Reshaping a nanobody against DctD, one mutant at a time

A leucine on a target helix sits in the middle of this site, with the nanobody's CDR3 side chains gathered around it. The target is DctD, a C4-dicarboxylate transport transcriptional regulatory protein from Burkholderiaceae. Every structure and outcome here is a computed view of the interface, with no experiment behind it.

Target sequence: MDDKRELIVIVEDDSGLRRAVERLLRLSGFRTRSFHSAEDSNVFEFASEARCLVIDVQLPGISGPAFYGTLHLPRPPAVFMTAYDGVRMRRAIENAGAHTVLTKPFLGDALIKEILKATGSPH

Starting nanobody: QVQLVESGGGLVQAGGSLRLSCAASGFTLSDAQMGWYRQAPGKQRELVAAITLLGLAKYGDSVKGRFTISRGNAKNTVYLQMNSLSVEDTAVYYCARLIYIIRSGRLSIKPEYWGQGTQVTVSS

Structure prediction before any mutation:
């Protein structure tokens, strides 16, 4: 299936970063829905429909890895964003079942590449 | 090592057409966002067209409807089809690999690598 207008769900509490990521992904050809918290009442419904999740590790309330760990299988792949890249943080991401993390600041191209890799999408 | 090599420029009569090519090496074209820029004598370099990873194209106002950017991923090449050329299109045309930067909550788009350029001259 060659549909490249896939939905990406973004969970990021910083409004500037959230908008910049959303703009990048829309310019790149994705559809987006974004949330400032993993505790938003609609996040689970959109997450279940998403092709990929982009989740900040540090969120108000439930953390990004903890949120991802609560999703029912099968679940979309996730790319995590974090300000801190330590052993404990990487372990939490791995324990939640995700393997991709980007350390802030990051290049927009790196985010797009990780999404495409996680989804296995040919062009 | 990233390299971009433009070709297909030359002299053309007003109203005519040219197709520019940009052969890319040192990276996979499908992994990059690409653009065509031009610089007319005495003017600043300006964006003409850009194409995203997923194939969405964007154009400068002065060329919209006349120019078409496309890519052949199998040939690792980006194309610019230029139709209905006028003397105002006379310029050196450059291929560029674009990079998206997110910093301080802002998105910026900048050329990362440039080709050497190919001259397009439109005569009346």
């Amino acid at each position: 299936m060659d549909d490249k207008r896939e939905l990406i769900v973004i969970v990021e509490d910083d409004s500037g970063l959230r908008r910049a990521v959303e703009r990048l992904l829309r310019l790149s050809g994705f559809r987006t829905r974004s949330f400032h918290s993993a505790e938003d009442s609609n996040v689970f419904e959109f997450a279940s429909e998403a092709r990929c999740l982009v989740i900040d590790v540090q969120l108000p309330g439930i953390s990004g890895p903890a949120f991802y760990g609560t999703l029912h299988l099968p679940r979309p792949p996730a790319v995590f964003m974090t300000a801190y890249d330590g052993v404990r943080m990487r372990r939490a991401i791995e324990n939640a079942g995700a393997h991709t993390v980007l350390t802030k600041p990051f290049l927009g191209d790196a985010l797009i590449k990780e999404i495409l890799k996680a989804t296995g999408s040919p062009h | 090592q990233v390299q971009l090599v433009e070709s297909g420029g030359g002299l053309v009569q007003a109203g005519g057409s040219l197709r520019l090519s940009c052969a890319a090496s040192g990276f996979t074209l499908s992994d990059a966002q690409m653009g065509w820029y031009r610089q007319a004598p005495g003017k600043q370099r300006e964006l003409v067209a850009a194409i995203t990873l997923l194939g969405l194209a964007k154009y400068g106002d002065s060329v919209k409807g006349r120019f078409t950017i496309s890519r052949g991923n199998a040939k690792n090449t980006v194309y610019l089809q230029m139709n209905s050329l006028s003397v105002e299109d006379t310029a050196v045309y450059y291929c560029a690999r674009l990079i998206y930067i997110i910093r301080s909550g802002r998105l910026s788009i900048k050329p990362e690598y440039w080709g050497q350029g190919t001259q397009v001259t439109v005569s009346s």

Numbering runs sequentially along each chain, without an antibody scheme, and that central leucine is the target's Leu24. All replacements are in the binder.

The first mutant is G105L, at a CDR3 glycine that grazes target Gly16, Leu17 and Ala20. Predicted binding drops sharply, and no reliable complex emerges. A branched hydrophobic side chain may fit poorly this close to the helix.

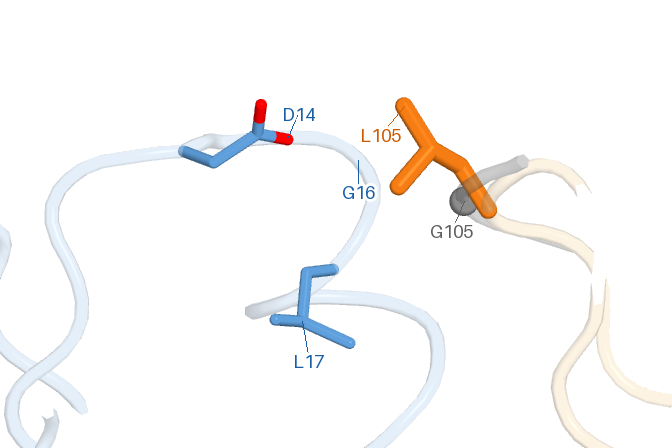
G105L beside target Asp14, Gly16 and Leu17, with the old residue gray, the new one orange and the target's residues blue. Throughout, dashed lines are the polar contacts of just the one model drawn; only those that persist from model to model count as bonds in the text.

Next come D31R and L98V. Asp31 in CDR1 lightly touches target Lys113, and Leu98 in CDR3 brushes target Asp109. With both, the binder likely ranks below the running best. Its placement is uncertain; arginine could repel the lysine, but the replacements cannot be judged separately.

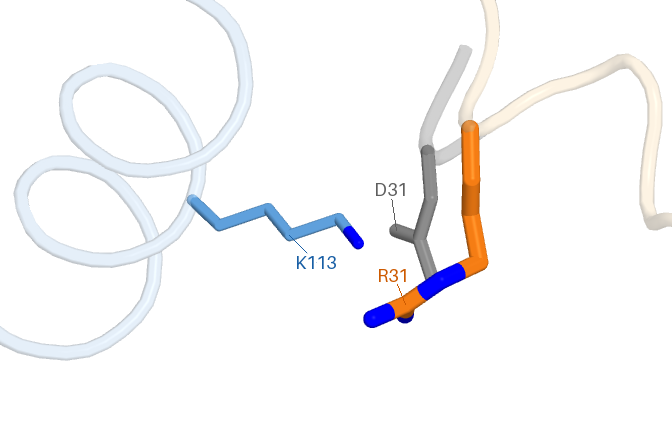
D31R beside target Lys113.

Q33R changes a CDR1 glutamine skimming target Ser28, Asp109 and Ile112, while L107D changes a CDR3 leucine resting on target Arg23 and Leu24. Modelled affinity hardly moves. Arg33 forms a salt bridge with target Asp109, and Asp107 forms one with target Arg23. Binder Ile102 slips off target Ala20 and Val21, so altered packing may offset the new charge pairs.

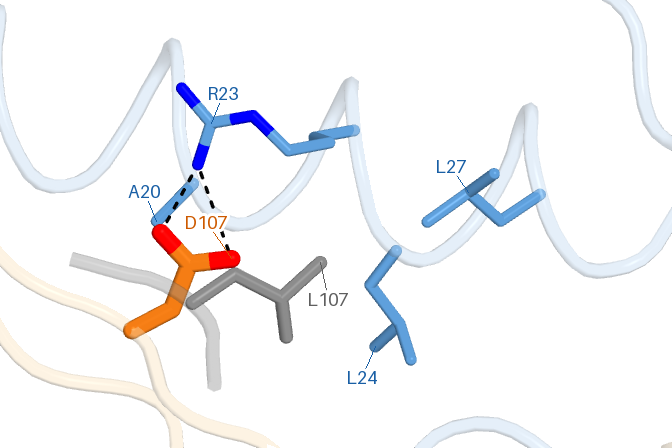
L107D with target Ala20, Arg23, Leu24 and Leu27.

L107Y puts tyrosine in place of that same leucine over target Arg23 and Leu24. Incorporating it is expected to reduce affinity greatly. The binder finds no dependable position, perhaps because the ring is too bulky here.

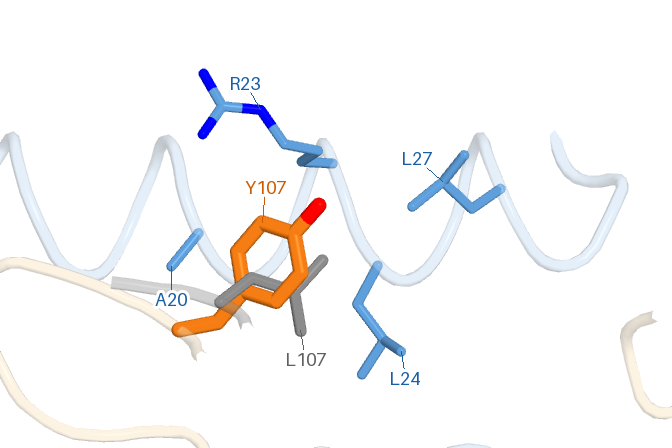
L107Y with target Ala20, Arg23, Leu24 and Leu27.

S30G removes a CDR1 side chain with no consistent target contact. Predicted binding stays about level. The glycine just reaches target His123 and binder Leu53 picks up target Leu116, suggesting a minor adjustment at the rim.

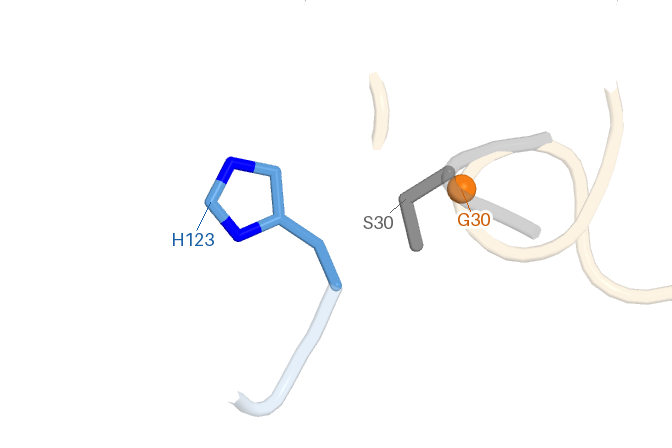
S30G near target His123.

I102Y and L107I both alter CDR3, where Ile102 lies against target Ala20, Val21 and Leu24, and binder Leu107 against target Arg23 and Leu24. This mutant likely ranks far below the running best, which is still the starting design. No trustworthy complex results. Crowding by tyrosine is plausible, though the isoleucine may contribute.

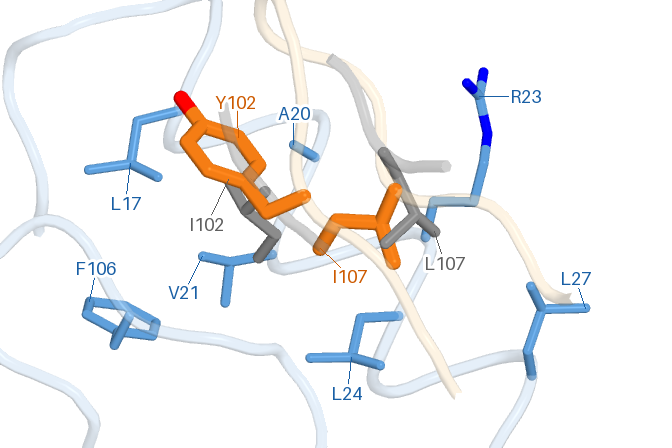
I102Y and L107I with target Ala20, Val21, Arg23 and Leu24.

L53M replaces a CDR2 leucine on target Ile112, and S104R a CDR3 serine without a regular partner. Computed affinity moves strongly upward, and both are carried forward. Met53 spans target Asp109, Ile112 and Lys113, and binder Tyr100 also meets Ile112, although binder Ile102 leaves target Val21. The longer, flexible methionine probably follows this helix better. Arg104 has no stable contact in this model, but may share the credit.

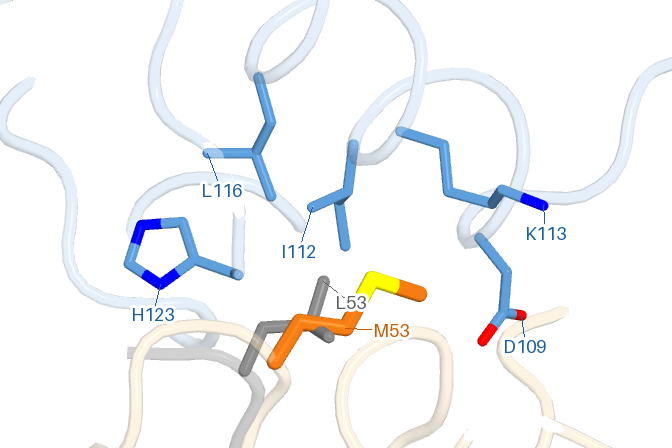
L53M with target Asp109, Ile112, Lys113 and Leu116.

On that background come I102L and L107V, where Ile102 rests on target Ala20 and binder Leu107 on target Arg23 and Leu24. The pair is predicted to boost affinity and is kept. Leu102 reaches target Ala20, Leu24, Phe106 and Gly108, while Val107 adds target Leu27. Binder Gly105 gains a backbone hydrogen bond to target Gly16, though binder Tyr100 loses some packing. Together, these aliphatic shapes seem to seat CDR3 better.

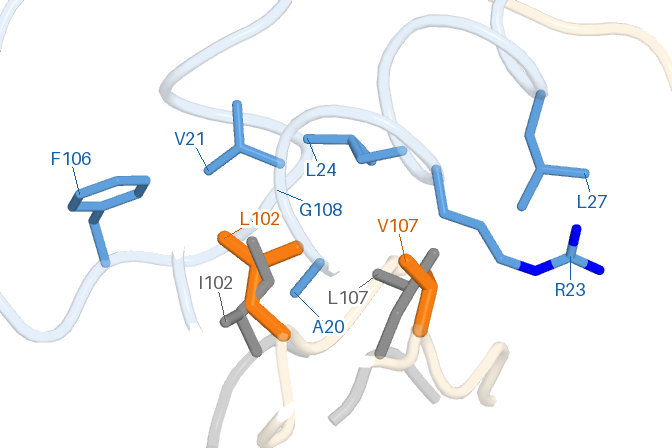
I102L and L107V with target Ala20, Leu24, Leu27 and Phe106.

L54M and L56I sit in CDR2. Leu54 leans on target Gly29, Phe30 and Leu116, while Leu56 skims target Leu27, Ser28 and Gly29. Predicted binding drops. Met54 lacks the Gly29 contact, binder Thr52 loses its hydrogen bond to target Ser28, and binder Ser30 stops packing against target His123. Either replacement could be nudging the loop aside.

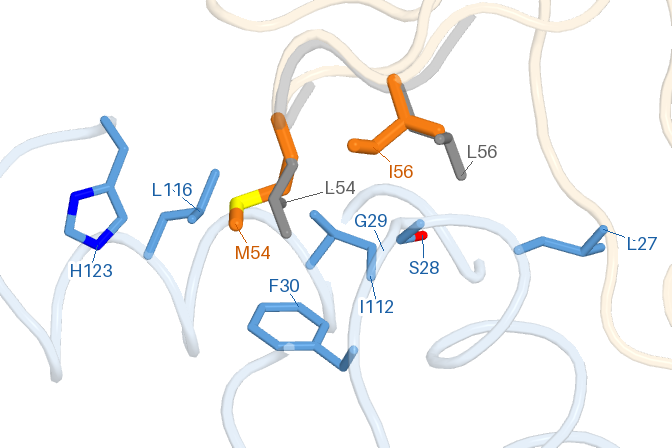
L54M and L56I with target Ser28, Gly29, Phe30 and Leu116.

K58L replaces a CDR2 lysine that hydrogen-bonds to the backbone of target Leu27. With it, the binder likely ranks far below the running best. Leucine makes no lasting contact, and its side chain cannot donate a hydrogen bond, which probably explains the loss.

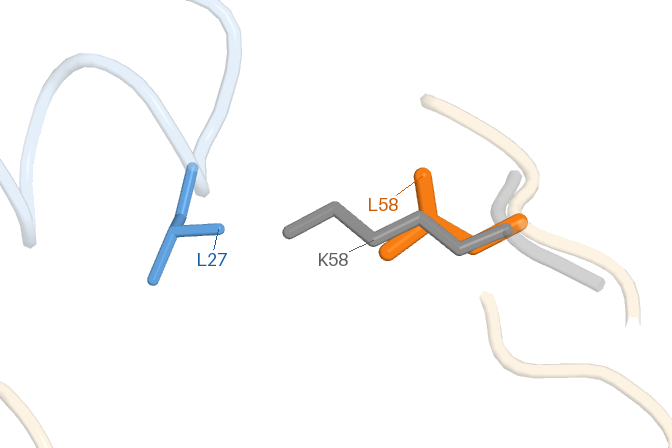
K58L beside target Leu27.

M53L and R106G come together. Met53 covers target Asp109, Ile112, Lys113 and Leu116, whereas Arg106 in CDR3 only brushes target Ala20. Modelled affinity moves downward. Leu53 retains just Ile112 and Leu116, supporting the idea that methionine's reach matters, although glycine could also loosen CDR3.

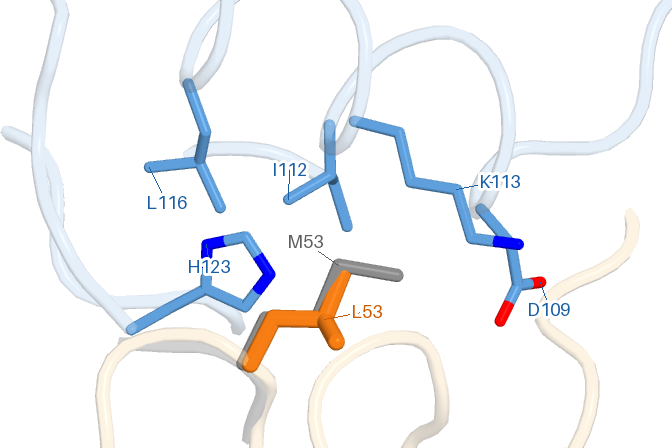
M53L with target Asp109, Ile112, Lys113 and Leu116.

L56E changes the leucine skimming target Leu27 through Gly29, and L102V shortens the one among target Ala20, Leu24, Phe106 and Gly108. Incorporating them is expected to reduce affinity severely. There is no credible complex to inspect. Valine may underfill its space, or glutamate may be poorly placed near backbone carbonyls.

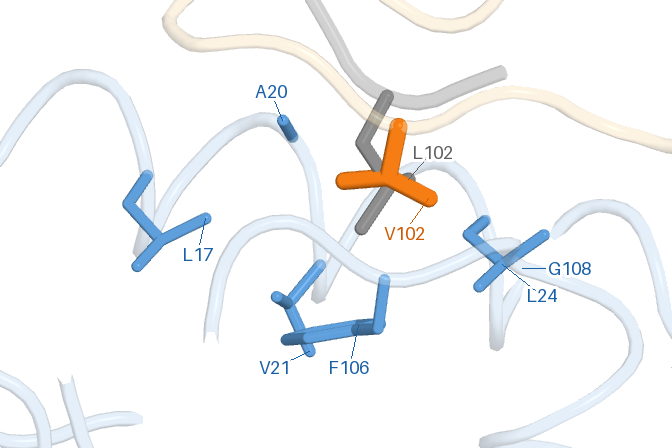
L102V with target Ala20, Leu24, Phe106 and Gly108.

Y100L replaces a CDR3 tyrosine that lies on target Leu24 and uses its backbone to hydrogen-bond with target Gly108 and Asp109. Predicted binding rises, making this the running best. Leu100 preserves those interactions and also packs against Gly108 and Asp109, while binder Met53 gives up Asp109. A compact aliphatic side chain apparently nestles in better than the ring.

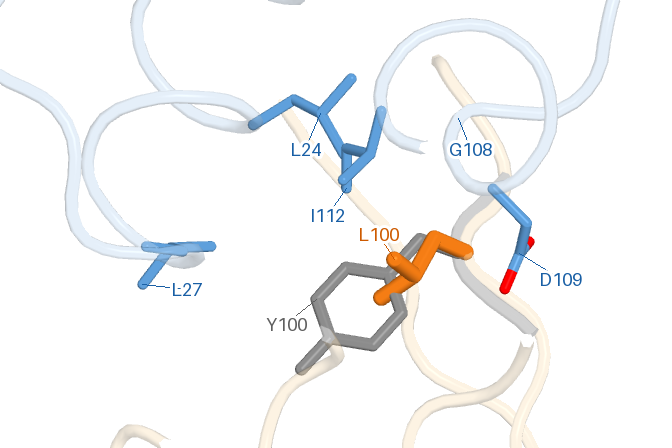
Y100L with target Leu24, Gly108 and Asp109.

T52S trims a CDR2 threonine that touches target Ser28 and hydrogen-bonds to its backbone. The mutant likely ranks below the running best. Serine keeps both interactions, but binder Lys58 loses its bond to target Leu27. Threonine's methyl group may help hold the loop in position.

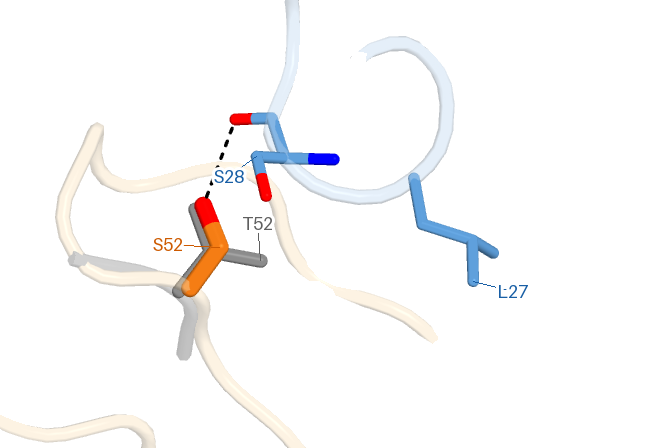
T52S beside target Leu27 and Ser28.

K58F again replaces the lysine bonded to the backbone of target Leu27. Computed affinity moves steeply downward. Phenylalanine lies against Leu27, but the hydrogen bond is gone and binder Val107 loses its own contact there. As with leucine, hydrophobic bulk seems a poor substitute for a donor.

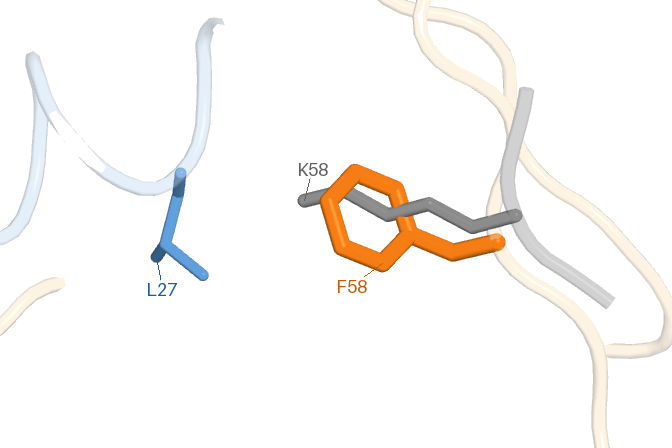
K58F beside target Leu27.

S30T alters a serine that now touches target His123 and bonds to its backbone, and G105D alters the glycine bonded to target Gly16. Incorporating both is predicted to leave affinity about unchanged, so neither is kept. Asp105 retains the backbone bond and adds a salt bridge to target Arg19, while Thr30 loses its hydrogen bond. These effects may cancel. In this background, at least, position 105 can accept a side chain with a polar partner.

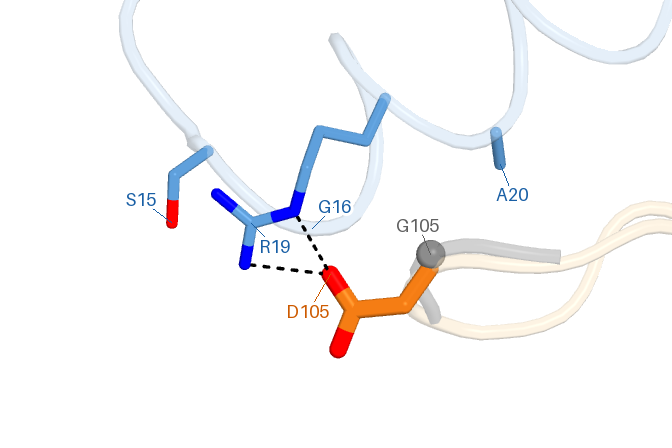
G105D with target Ser15, Gly16, Arg19 and Ala20.

L54I reshapes the leucine against target Gly29, Phe30 and Leu116. Predicted binding stays roughly level, and the running best stands. Isoleucine holds those contacts and adds target Ser28, while binder Met53 regains target Asp109 and binder Val107 loses target Leu27. It looks like an even trade.

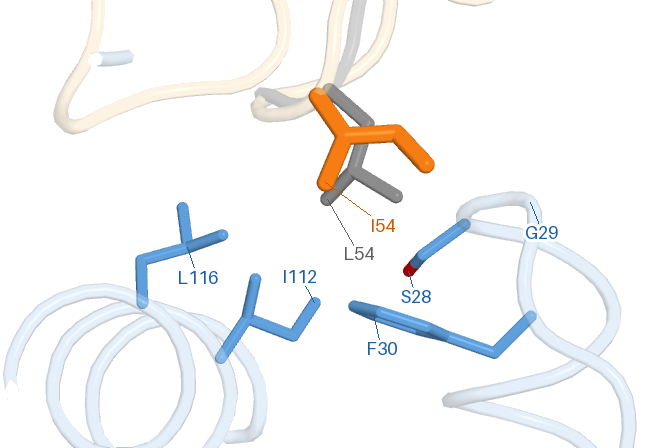
L54I with target Ser28, Gly29, Phe30 and Leu116.

The best design overall carries L53M, Y100L, I102L, S104R and L107V. Its interface is modelled with confidence, and it is predicted to bind far better than the start.

Final sequence: QVQLVESGGGLVQAGGSLRLSCAASGFTLSDAQMGWYRQAPGKQRELVAAITMLGLAKYGDSVKGRFTISRGNAKNTVYLQMNSLSVEDTAVYYCARLILILRRGRVSIKPEYWGQGTQVTVSS

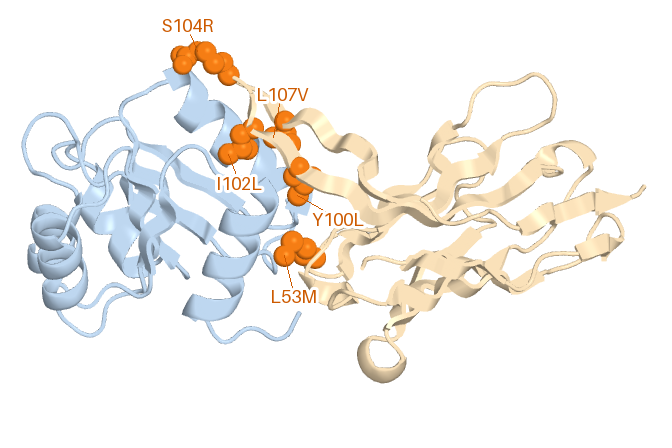
The final complex, with the target pale blue, the binder pale orange and the side chains that differ from the start as orange spheres.

For this target, the predictions favor medium and small aliphatic side chains around target Leu24: binder Leu100, Leu102 and Val107, with backbone hydrogen bonds tying CDR3 to target Gly16, Gly108 and Asp109. In CDR2 they favor methionine at 53 along target Ile112, Lys113 and Leu116, and leucine or isoleucine at 54. They also favor keeping binder Thr52 and Lys58 as donors to the backbone of target Ser28 and Leu27.

At the rim, the final model pairs binder Asp31 with target Lys113 and binder Arg104 with target Asp14. Neither pair is tested alone, and the mutants that add other salt bridges bring no clear predicted gain. The predictions argue against hydrophobic replacements at binder position 58, leucine at 105 and tyrosine at 107 and, less certainly because the evidence comes from paired replacements, against tyrosine or valine at 102.